The target is a metal-binding protein from Thermotogota: MLFLFFGKKKKNLDRDPFYREKGALVVYIKCDRCGEVFRSHLRRGYDFIVDYDNPGVPYKIDKLYVGSKCPNRIHLVATFTSSYKPVSVSIEGGSFITKEEYEDAQKQ

The starting binder is an 86-residue miniprotein: NDPEAEDYYDFFDEDDEEFDRIMDMIYIFMMFIIQMLLRLLQKKTKKKKNKKKKKKKVKKIKKKLMKLMDRYYFELRRKMRKLLRQ

The site spans strands and loops of the target. Val50, Tyr52, Pro55, Pro58 and Tyr59 offer nonpolar and aromatic surface, while Thr81, Ser82 and Ser83 present a row of hydroxyls, followed by Tyr84 and Lys85. Arg44, Phe48 and the stretch from Arg20 to Leu25 also contribute. The binder meets them with an N-terminal loop and two helices.

Each effect is judged from a predicted interface, so structures and outcomes alike are computed, not measured. Every round mutates the template, the best binder so far.

## Round 1: Positions 6, 27 and 28

Does Glu6→Asp + Tyr27→Met + Ile28→Phe lose affinity for the target? Yes, predicted affinity falls sharply, and the starting design remains the template.

In that design, Tyr27 rests against target Pro55, Pro58 and Ser82, Ile28 meets target Pro55 and Gly56, and Glu6 has no lasting contact. The variant cannot be placed reliably. Removing one ring from the prolines, or crowding in another next door, may spoil the fit.

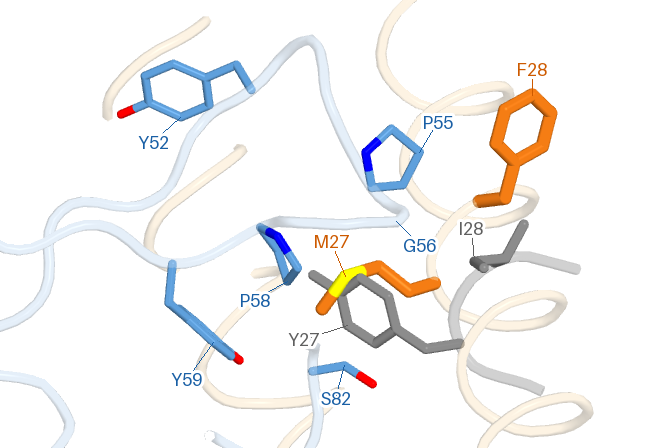
Tyr27→Met + Ile28→Phe near target Pro55, Gly56, Pro58 and Ser82, with old side chains gray, new ones orange and target residues blue. The close-ups each come from a single predicted structure, whose polar contacts are dashed; a bond that most other predictions lack is treated as absent in the text.

## Round 2: Positions 27 and 70

How does Tyr27→Phe + Asp70→Glu compare with the template? It outperforms it in predicted affinity and becomes the new template.

Phe27 keeps the tyrosine's partners, so the hydroxyl looks dispensable. Asp70 forms a salt bridge with target Arg44 and a hydrogen bond with target Tyr59. The longer Glu70 gives up the bridge, but lies against and hydrogen-bonds to both target Tyr52 and Tyr59. Binder Phe12 and Phe74 also gain contact with target Arg44 and Tyr59, respectively. Either mutation could supply the benefit.

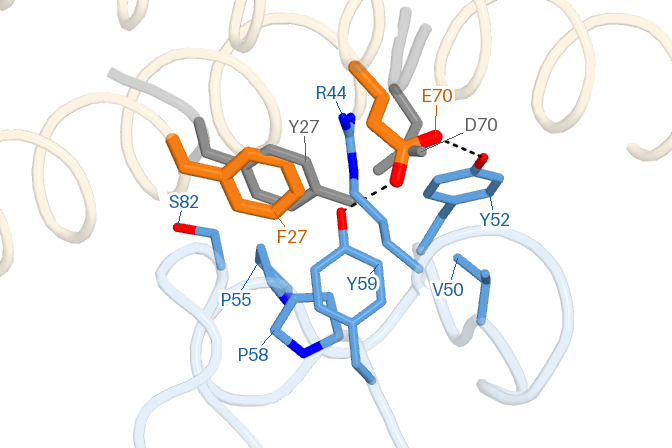
Tyr27→Phe + Asp70→Glu with target Arg44, Tyr52, Pro55, Pro58 and Tyr59.

## Round 3: Positions 4, 11 and 27

What does Glu4→Ile + Phe11→Arg + Phe27→Leu do to complex formation? It is predicted to be strongly disfavoured, so the template stays.

No dependable bound arrangement emerges. Glu4 has no stable contact to lose, but the other mutations take away the ring against target Tyr84 and the ring against the target prolines. Aromatic faces stack well on proline, which may be why neither leucine nor methionine fares well at 27, although neither is tested alone.

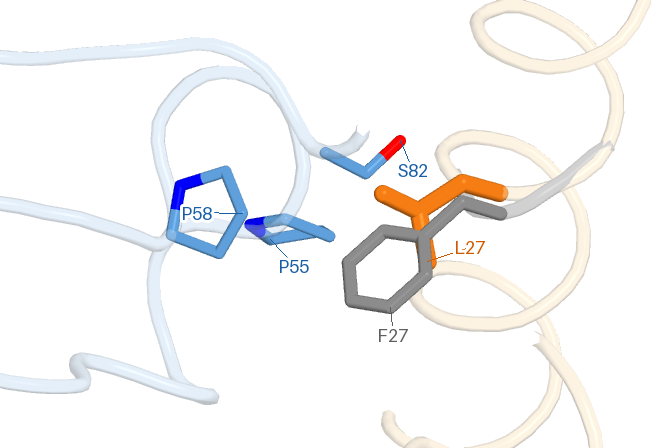
Phe27→Leu laid onto the template's pose, with target Pro55, Pro58 and Ser82.

## Round 4: Positions 66 and 77

What effect should we expect from Met66→Phe + Arg77→Gln? It is expected to diminish binding greatly, and the pair is dropped.

Met66 touches target Tyr52, and Phe66 adds target Val50. Gln77 abandons arginine's hydrogen bond and packing with target Ser83 and bonds to target Arg44 instead. The binder shifts: Lys62 settles against target Tyr52, but Glu70 leaves that ring and Phe11 leaves target Tyr84. Losing Arg77 seems the likelier cause, since position 66 gains contact.

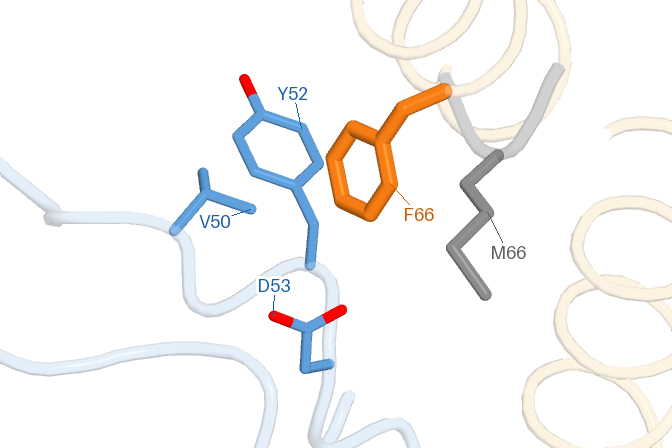
Met66→Phe beside target Val50, Tyr52 and Asp53.

## Round 5: Positions 9 and 73

With Tyr9→Asp + Tyr73→Arg, does the binder become less sticky? Yes, it is predicted to be much less sticky, and the template stands.

Tyr9 only grazes target Lys22 and Gly23, whereas Tyr73 both leans on and hydrogen-bonds to target Ser82. The variant has no trustworthy placement. A flexible, charged arginine may be a poor substitute for a rigid ring holding a hydroxyl in position, though Asp9 could contribute.

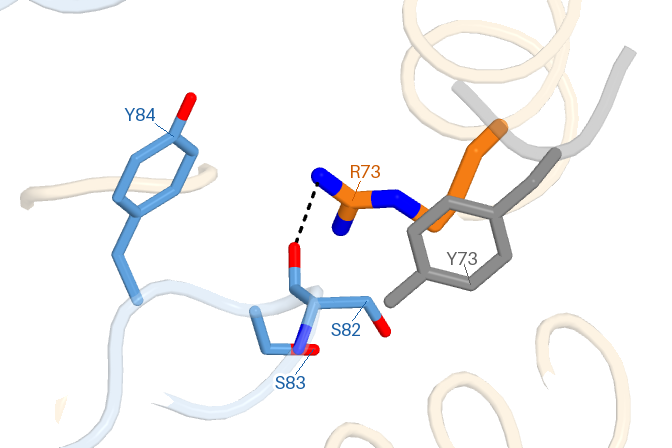
Tyr73→Arg beside target Ser82, Ser83 and Tyr84.

## Round 6: Positions 2, 17 and 70

How does Asp2→Ser + Glu17→Asn + Glu70→Lys alter recognition of the target? Predicted recognition worsens severely, and nothing is carried forward.

The complex becomes too uncertain to read. In the template, Asp2 has no regular partner and Glu17 merely brushes target Lys85, so suspicion falls on Glu70, which bonds to target Tyr52 and Tyr59. Lysine cannot accept those hydrogen bonds and would bring positive charge near target Arg44.

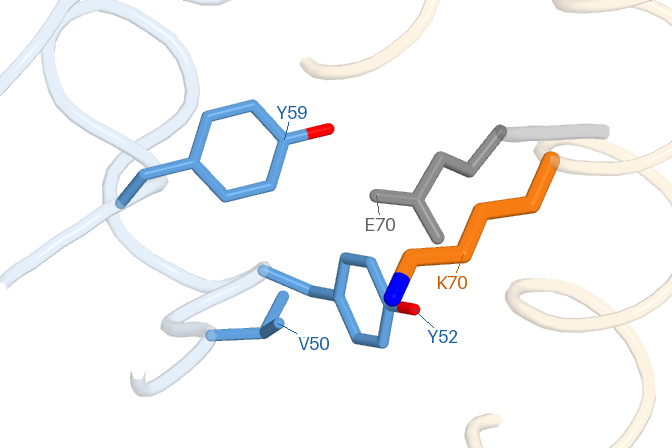
Glu70→Lys laid onto the template's pose, with target Val50, Tyr52 and Tyr59.

## Round 7: Positions 8 and 24

Does Tyr8→Arg + Asp24→Glu lose affinity? No, predicted affinity is roughly preserved, though the template is not replaced.

Asp24 hydrogen-bonds to target Thr81, Ser82 and Ser83, including the Ser83 backbone. Glu24 keeps the bonds to the target's Thr81 and Ser83 side chains and adds packing against Ser83, perhaps offsetting the bonds it loses. Arg8 gives up only a faint contact with target Arg44, while binder Phe12 trades target Ala24 for Arg20.

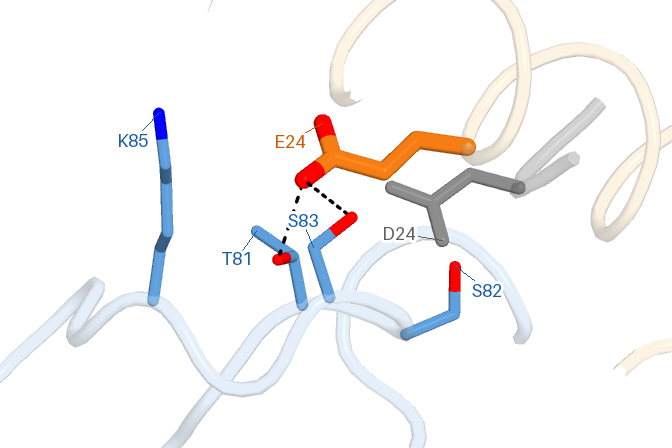
Asp24→Glu with target Thr81, Ser82, Ser83 and Lys85.

## Round 8: Positions 11, 28 and 66

How does Phe11→Ile + Ile28→Val + Met66→Phe measure up against the template? Its predicted affinity is higher, and all three mutations are carried forward.

Ile11 keeps contact with target Tyr84, adds target Ser83, and bonds through its backbone to target Arg20. Val28 holds target Pro55 but releases Gly56. Phe66 covers target Val50, Tyr52 and Tyr59, where methionine reaches only Tyr52. Binder Asp10 gains a bond to the target Gly23 backbone, although Phe27 and Glu70 let go of target Pro55 and Tyr52, respectively.

The broad ring at 66 plausibly suits this aromatic patch, but cannot take sole credit. Its presence here strengthens the case against Gln77 in round 4.

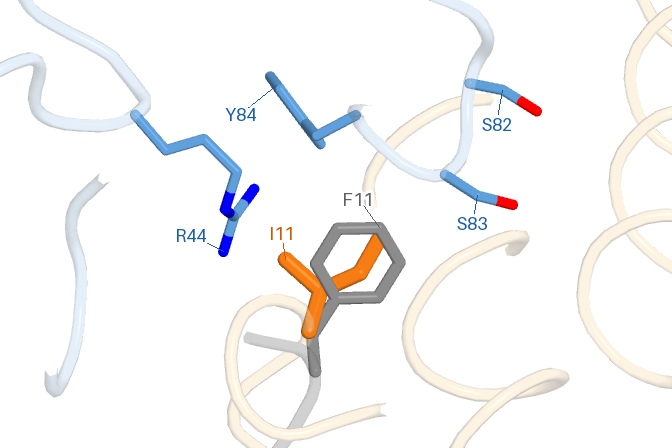
Phe11→Ile with target Arg44, Ser82, Ser83 and Tyr84.

## Round 9: Positions 35 and 70

What would you predict for Gln35→His + Glu70→Tyr? Complex formation is predicted to be disfavoured, so the template holds.

His35 turns a glancing contact into a hydrogen bond with the target Tyr52 backbone. Tyr70 exchanges glutamate's bond to target Tyr59 for packing on target Val50, Tyr52 and Tyr59. Meanwhile, binder Phe66 loses target Val50, and Lys63 loses target Tyr52. The new ring may compete with its neighbours for surface while sacrificing a useful acid.

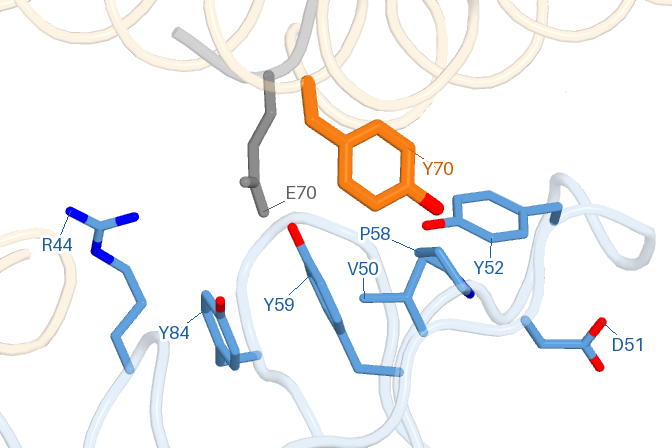
Glu70→Tyr among target Arg44, Val50, Tyr52 and Tyr59.

## Round 10: Positions 10 and 20

In brief, what should Asp10→Gln + Asp20→Tyr do to binding? It is expected to weaken it greatly, and both mutations are left behind.

Asp10 touches target Lys22 and bonds to the target Gly23 backbone. Asp20 sits against target Ser83, bonds to it through its own backbone, and pairs with target Lys85. The variant finds no convincing position. Tyrosine may be too bulky for this polar loop, or glutamine may upset the contact at 10.

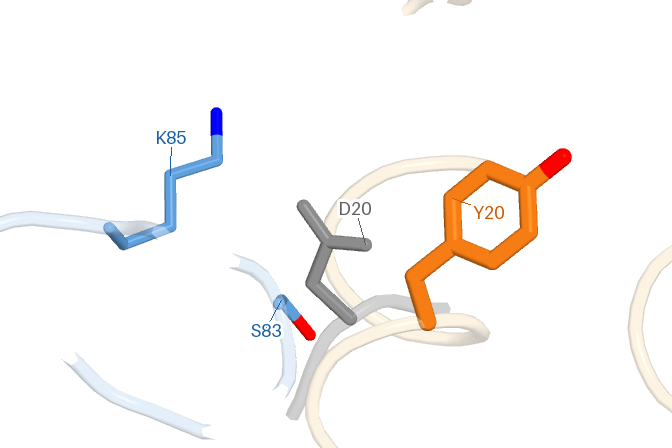
Asp20→Tyr laid onto the template's pose, with target Ser83 and Lys85.

## Round 11: Positions 12, 20 and 73

Does Phe12→Lys + Asp20→Leu + Tyr73→Ala make the binder less sticky? Yes, far less sticky in the prediction, and the template is unchanged.

Phe12 nestles among target Gly23, Ala24, Leu25, Arg44 and Tyr84, while Lys12 holds none of them. Ala73 loses target Ser82, and Leu20 touches target Ser83 and Lys85 without the polar bonds. The binder moves, and its Asp10 and Ile11 lose contacts too. This suggests that Phe12 anchors the loop, although three simultaneous losses blur the attribution.

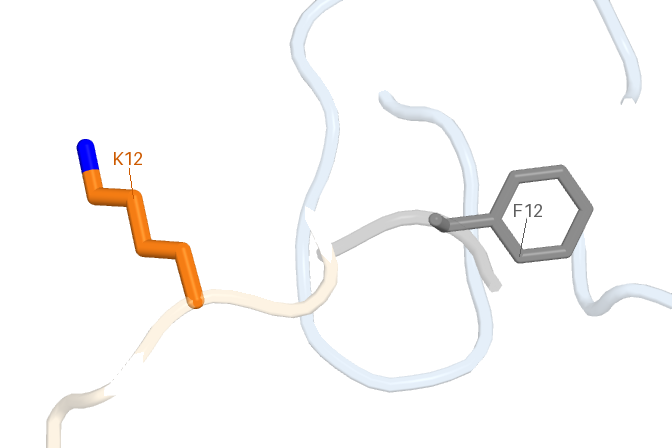
Phe12→Lys with the old binder laid onto the new pose and no target residue near enough to draw.

## Round 12: Positions 31, 63 and 70

How does Met31→Ile + Lys63→Leu + Glu70→Leu change recognition? Modelled recognition worsens, and we keep the template.

Met31 spans target Tyr52 and Pro55, but the shorter, branched Ile31 reaches only the proline. Leu63 touches target Tyr52 as lysine does. Leu70 cannot hydrogen-bond to target Tyr59 and scarcely meets it, and binder Phe66 loses target Val50. Binder Asp24 and Phe27 pick up contacts, apparently too little to compensate.

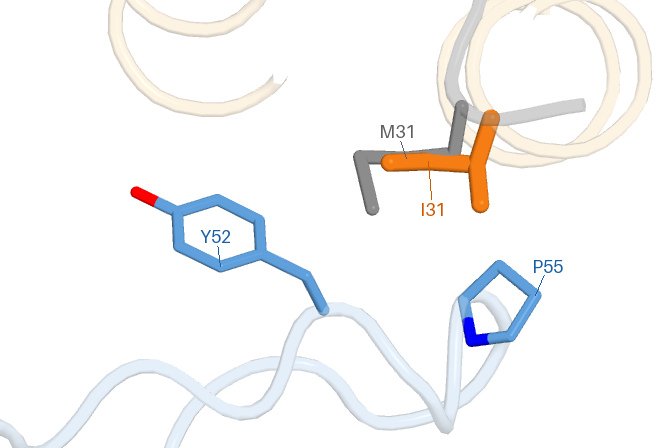
Met31→Ile beside target Tyr52 and Pro55.

## Round 13: Positions 17 and 70

Does Glu17→Phe + Glu70→Arg cost affinity? Yes, the predicted loss is large, and the template remains.

Glu17 hardly reaches target Lys85, whereas Glu70 bonds to target Tyr59. As with lysine at 70, no reliable complex results. Both variants with a positive residue here fare worse than those with a neutral one, which fits repulsion by target Arg44, although each carries other mutations.

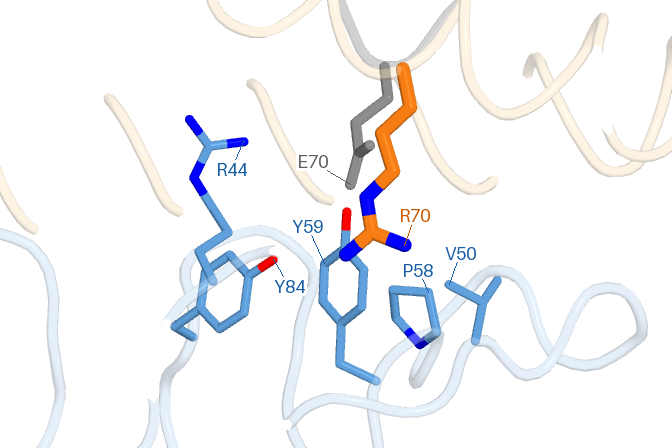
Glu70→Arg laid onto the template's pose, with target Arg44, Val50, Pro58, Tyr59 and Tyr84.

## Round 14: Positions 20 and 62

Where does Asp20→Asn + Lys62→Arg stand relative to the template? It surpasses it in predicted affinity and takes its place.

Asn20 stays against target Ser83 and now hydrogen-bonds to it through the side chain. Arg62 keeps lysine's packing on target Tyr52. The salt bridges to target Lys85 and Asp53 both vanish, so neither appears essential. Elsewhere, binder Phe12 gains target Phe48 and the Glu14 backbone bonds to target Lys85, while Asp24 loses its bond to target Thr81. A better-seated loop may explain the gain, but neither mutation is isolated.

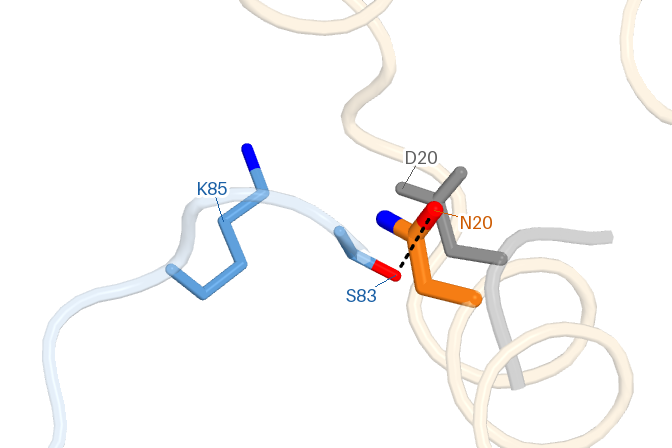
Asp20→Asn beside target Ser83 and Lys85.

## Round 15: Positions 62 and 66

What happens to complex formation with Arg62→Leu + Phe66→Thr? It is predicted to be disfavoured, and the pair is discarded.

Leu62 no longer reaches target Tyr52. Thr66 keeps that tyrosine but uncovers target Val50 and Tyr59, and binder Met31 also slips off target Tyr52. The smaller side chains probably leave this patch too thinly covered.

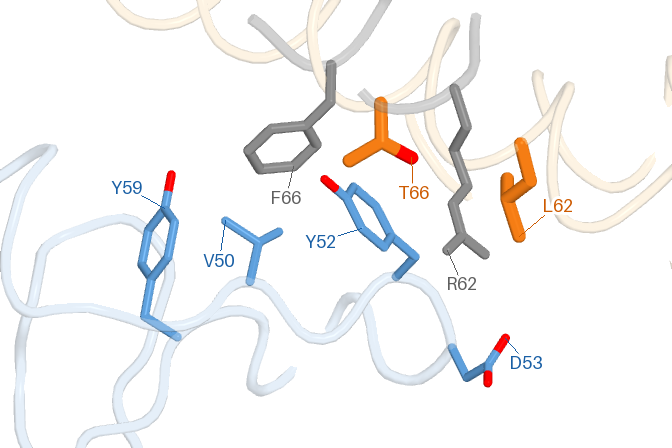
Arg62→Leu + Phe66→Thr with target Val50, Tyr52, Asp53 and Tyr59.

## Round 16: Positions 48 and 72

How does Lys48→Ser + Tyr72→Gln affect recognition? Predicted recognition is essentially unchanged, and the template is retained.

Neither binder position, 48 in a loop or 72 on the second helix, has a persistent target contact before or after. Compare binder Tyr73 next door: a helix turns about 100 degrees per residue, so neighbours can face very different surroundings.

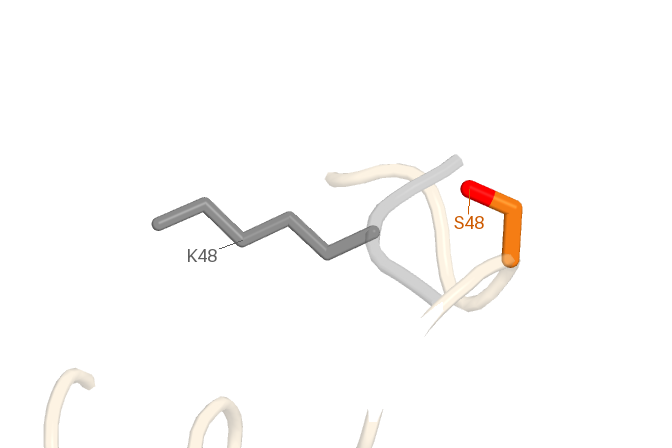
Lys48→Ser with the old binder laid onto the new pose and no target residue near enough to draw.

## What does this target want?

The best design is the template from round 14, predicted to bind far better than the start. It carries Phe11→Ile + Asp20→Asn + Tyr27→Phe + Ile28→Val + Lys62→Arg + Met66→Phe + Asp70→Glu.

Its sequence is: NDPEAEDYYDIFDEDDEEFNRIMDMIFVFMMFIIQMLLRLLQKKTKKKKNKKKKKKKVKKIRKKLFKLMERYYFELRRKMRKLLRQ

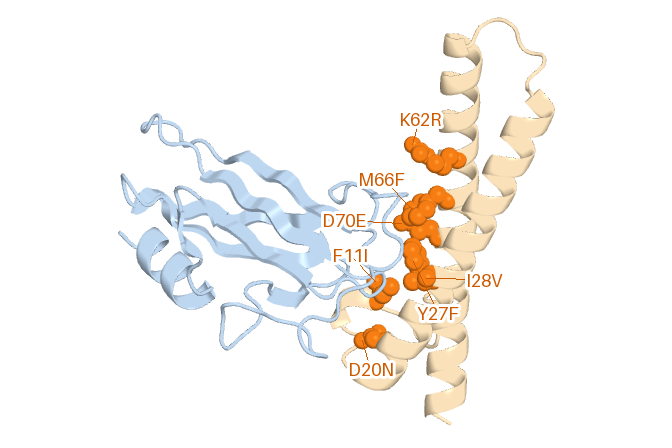
The whole final complex, with the target pale blue, the binder pale orange and side chains that differ from the start as orange spheres.

The predictions favour aromatic rings at three places on the binder: Phe12 among target Leu25, Arg44, Phe48 and Tyr84, Phe27 against target Pro58 and Ser82, and Phe66 across target Val50, Tyr52 and Tyr59. Nonpolar binder residues at 11 and 28, and long side chains at 31 and 62, complete the packing.

They also favour hydrogen-bonding partners for the target's hydroxyls. Binder Asn20, an acid at 24, Tyr73 and Arg77 serve the target's Ser82–Ser83 loop, and Glu70 serves target Tyr59. Salt bridges appear negotiable.

Because the mutations come in groups, the cautions are inferences. The predictions argue against positive charge at binder position 70 and, less strongly, uncharged bulk there. They also discourage large hydrophobic residues at 20, shortening Arg77, and removing the rings at 12, 27, 66 or 73.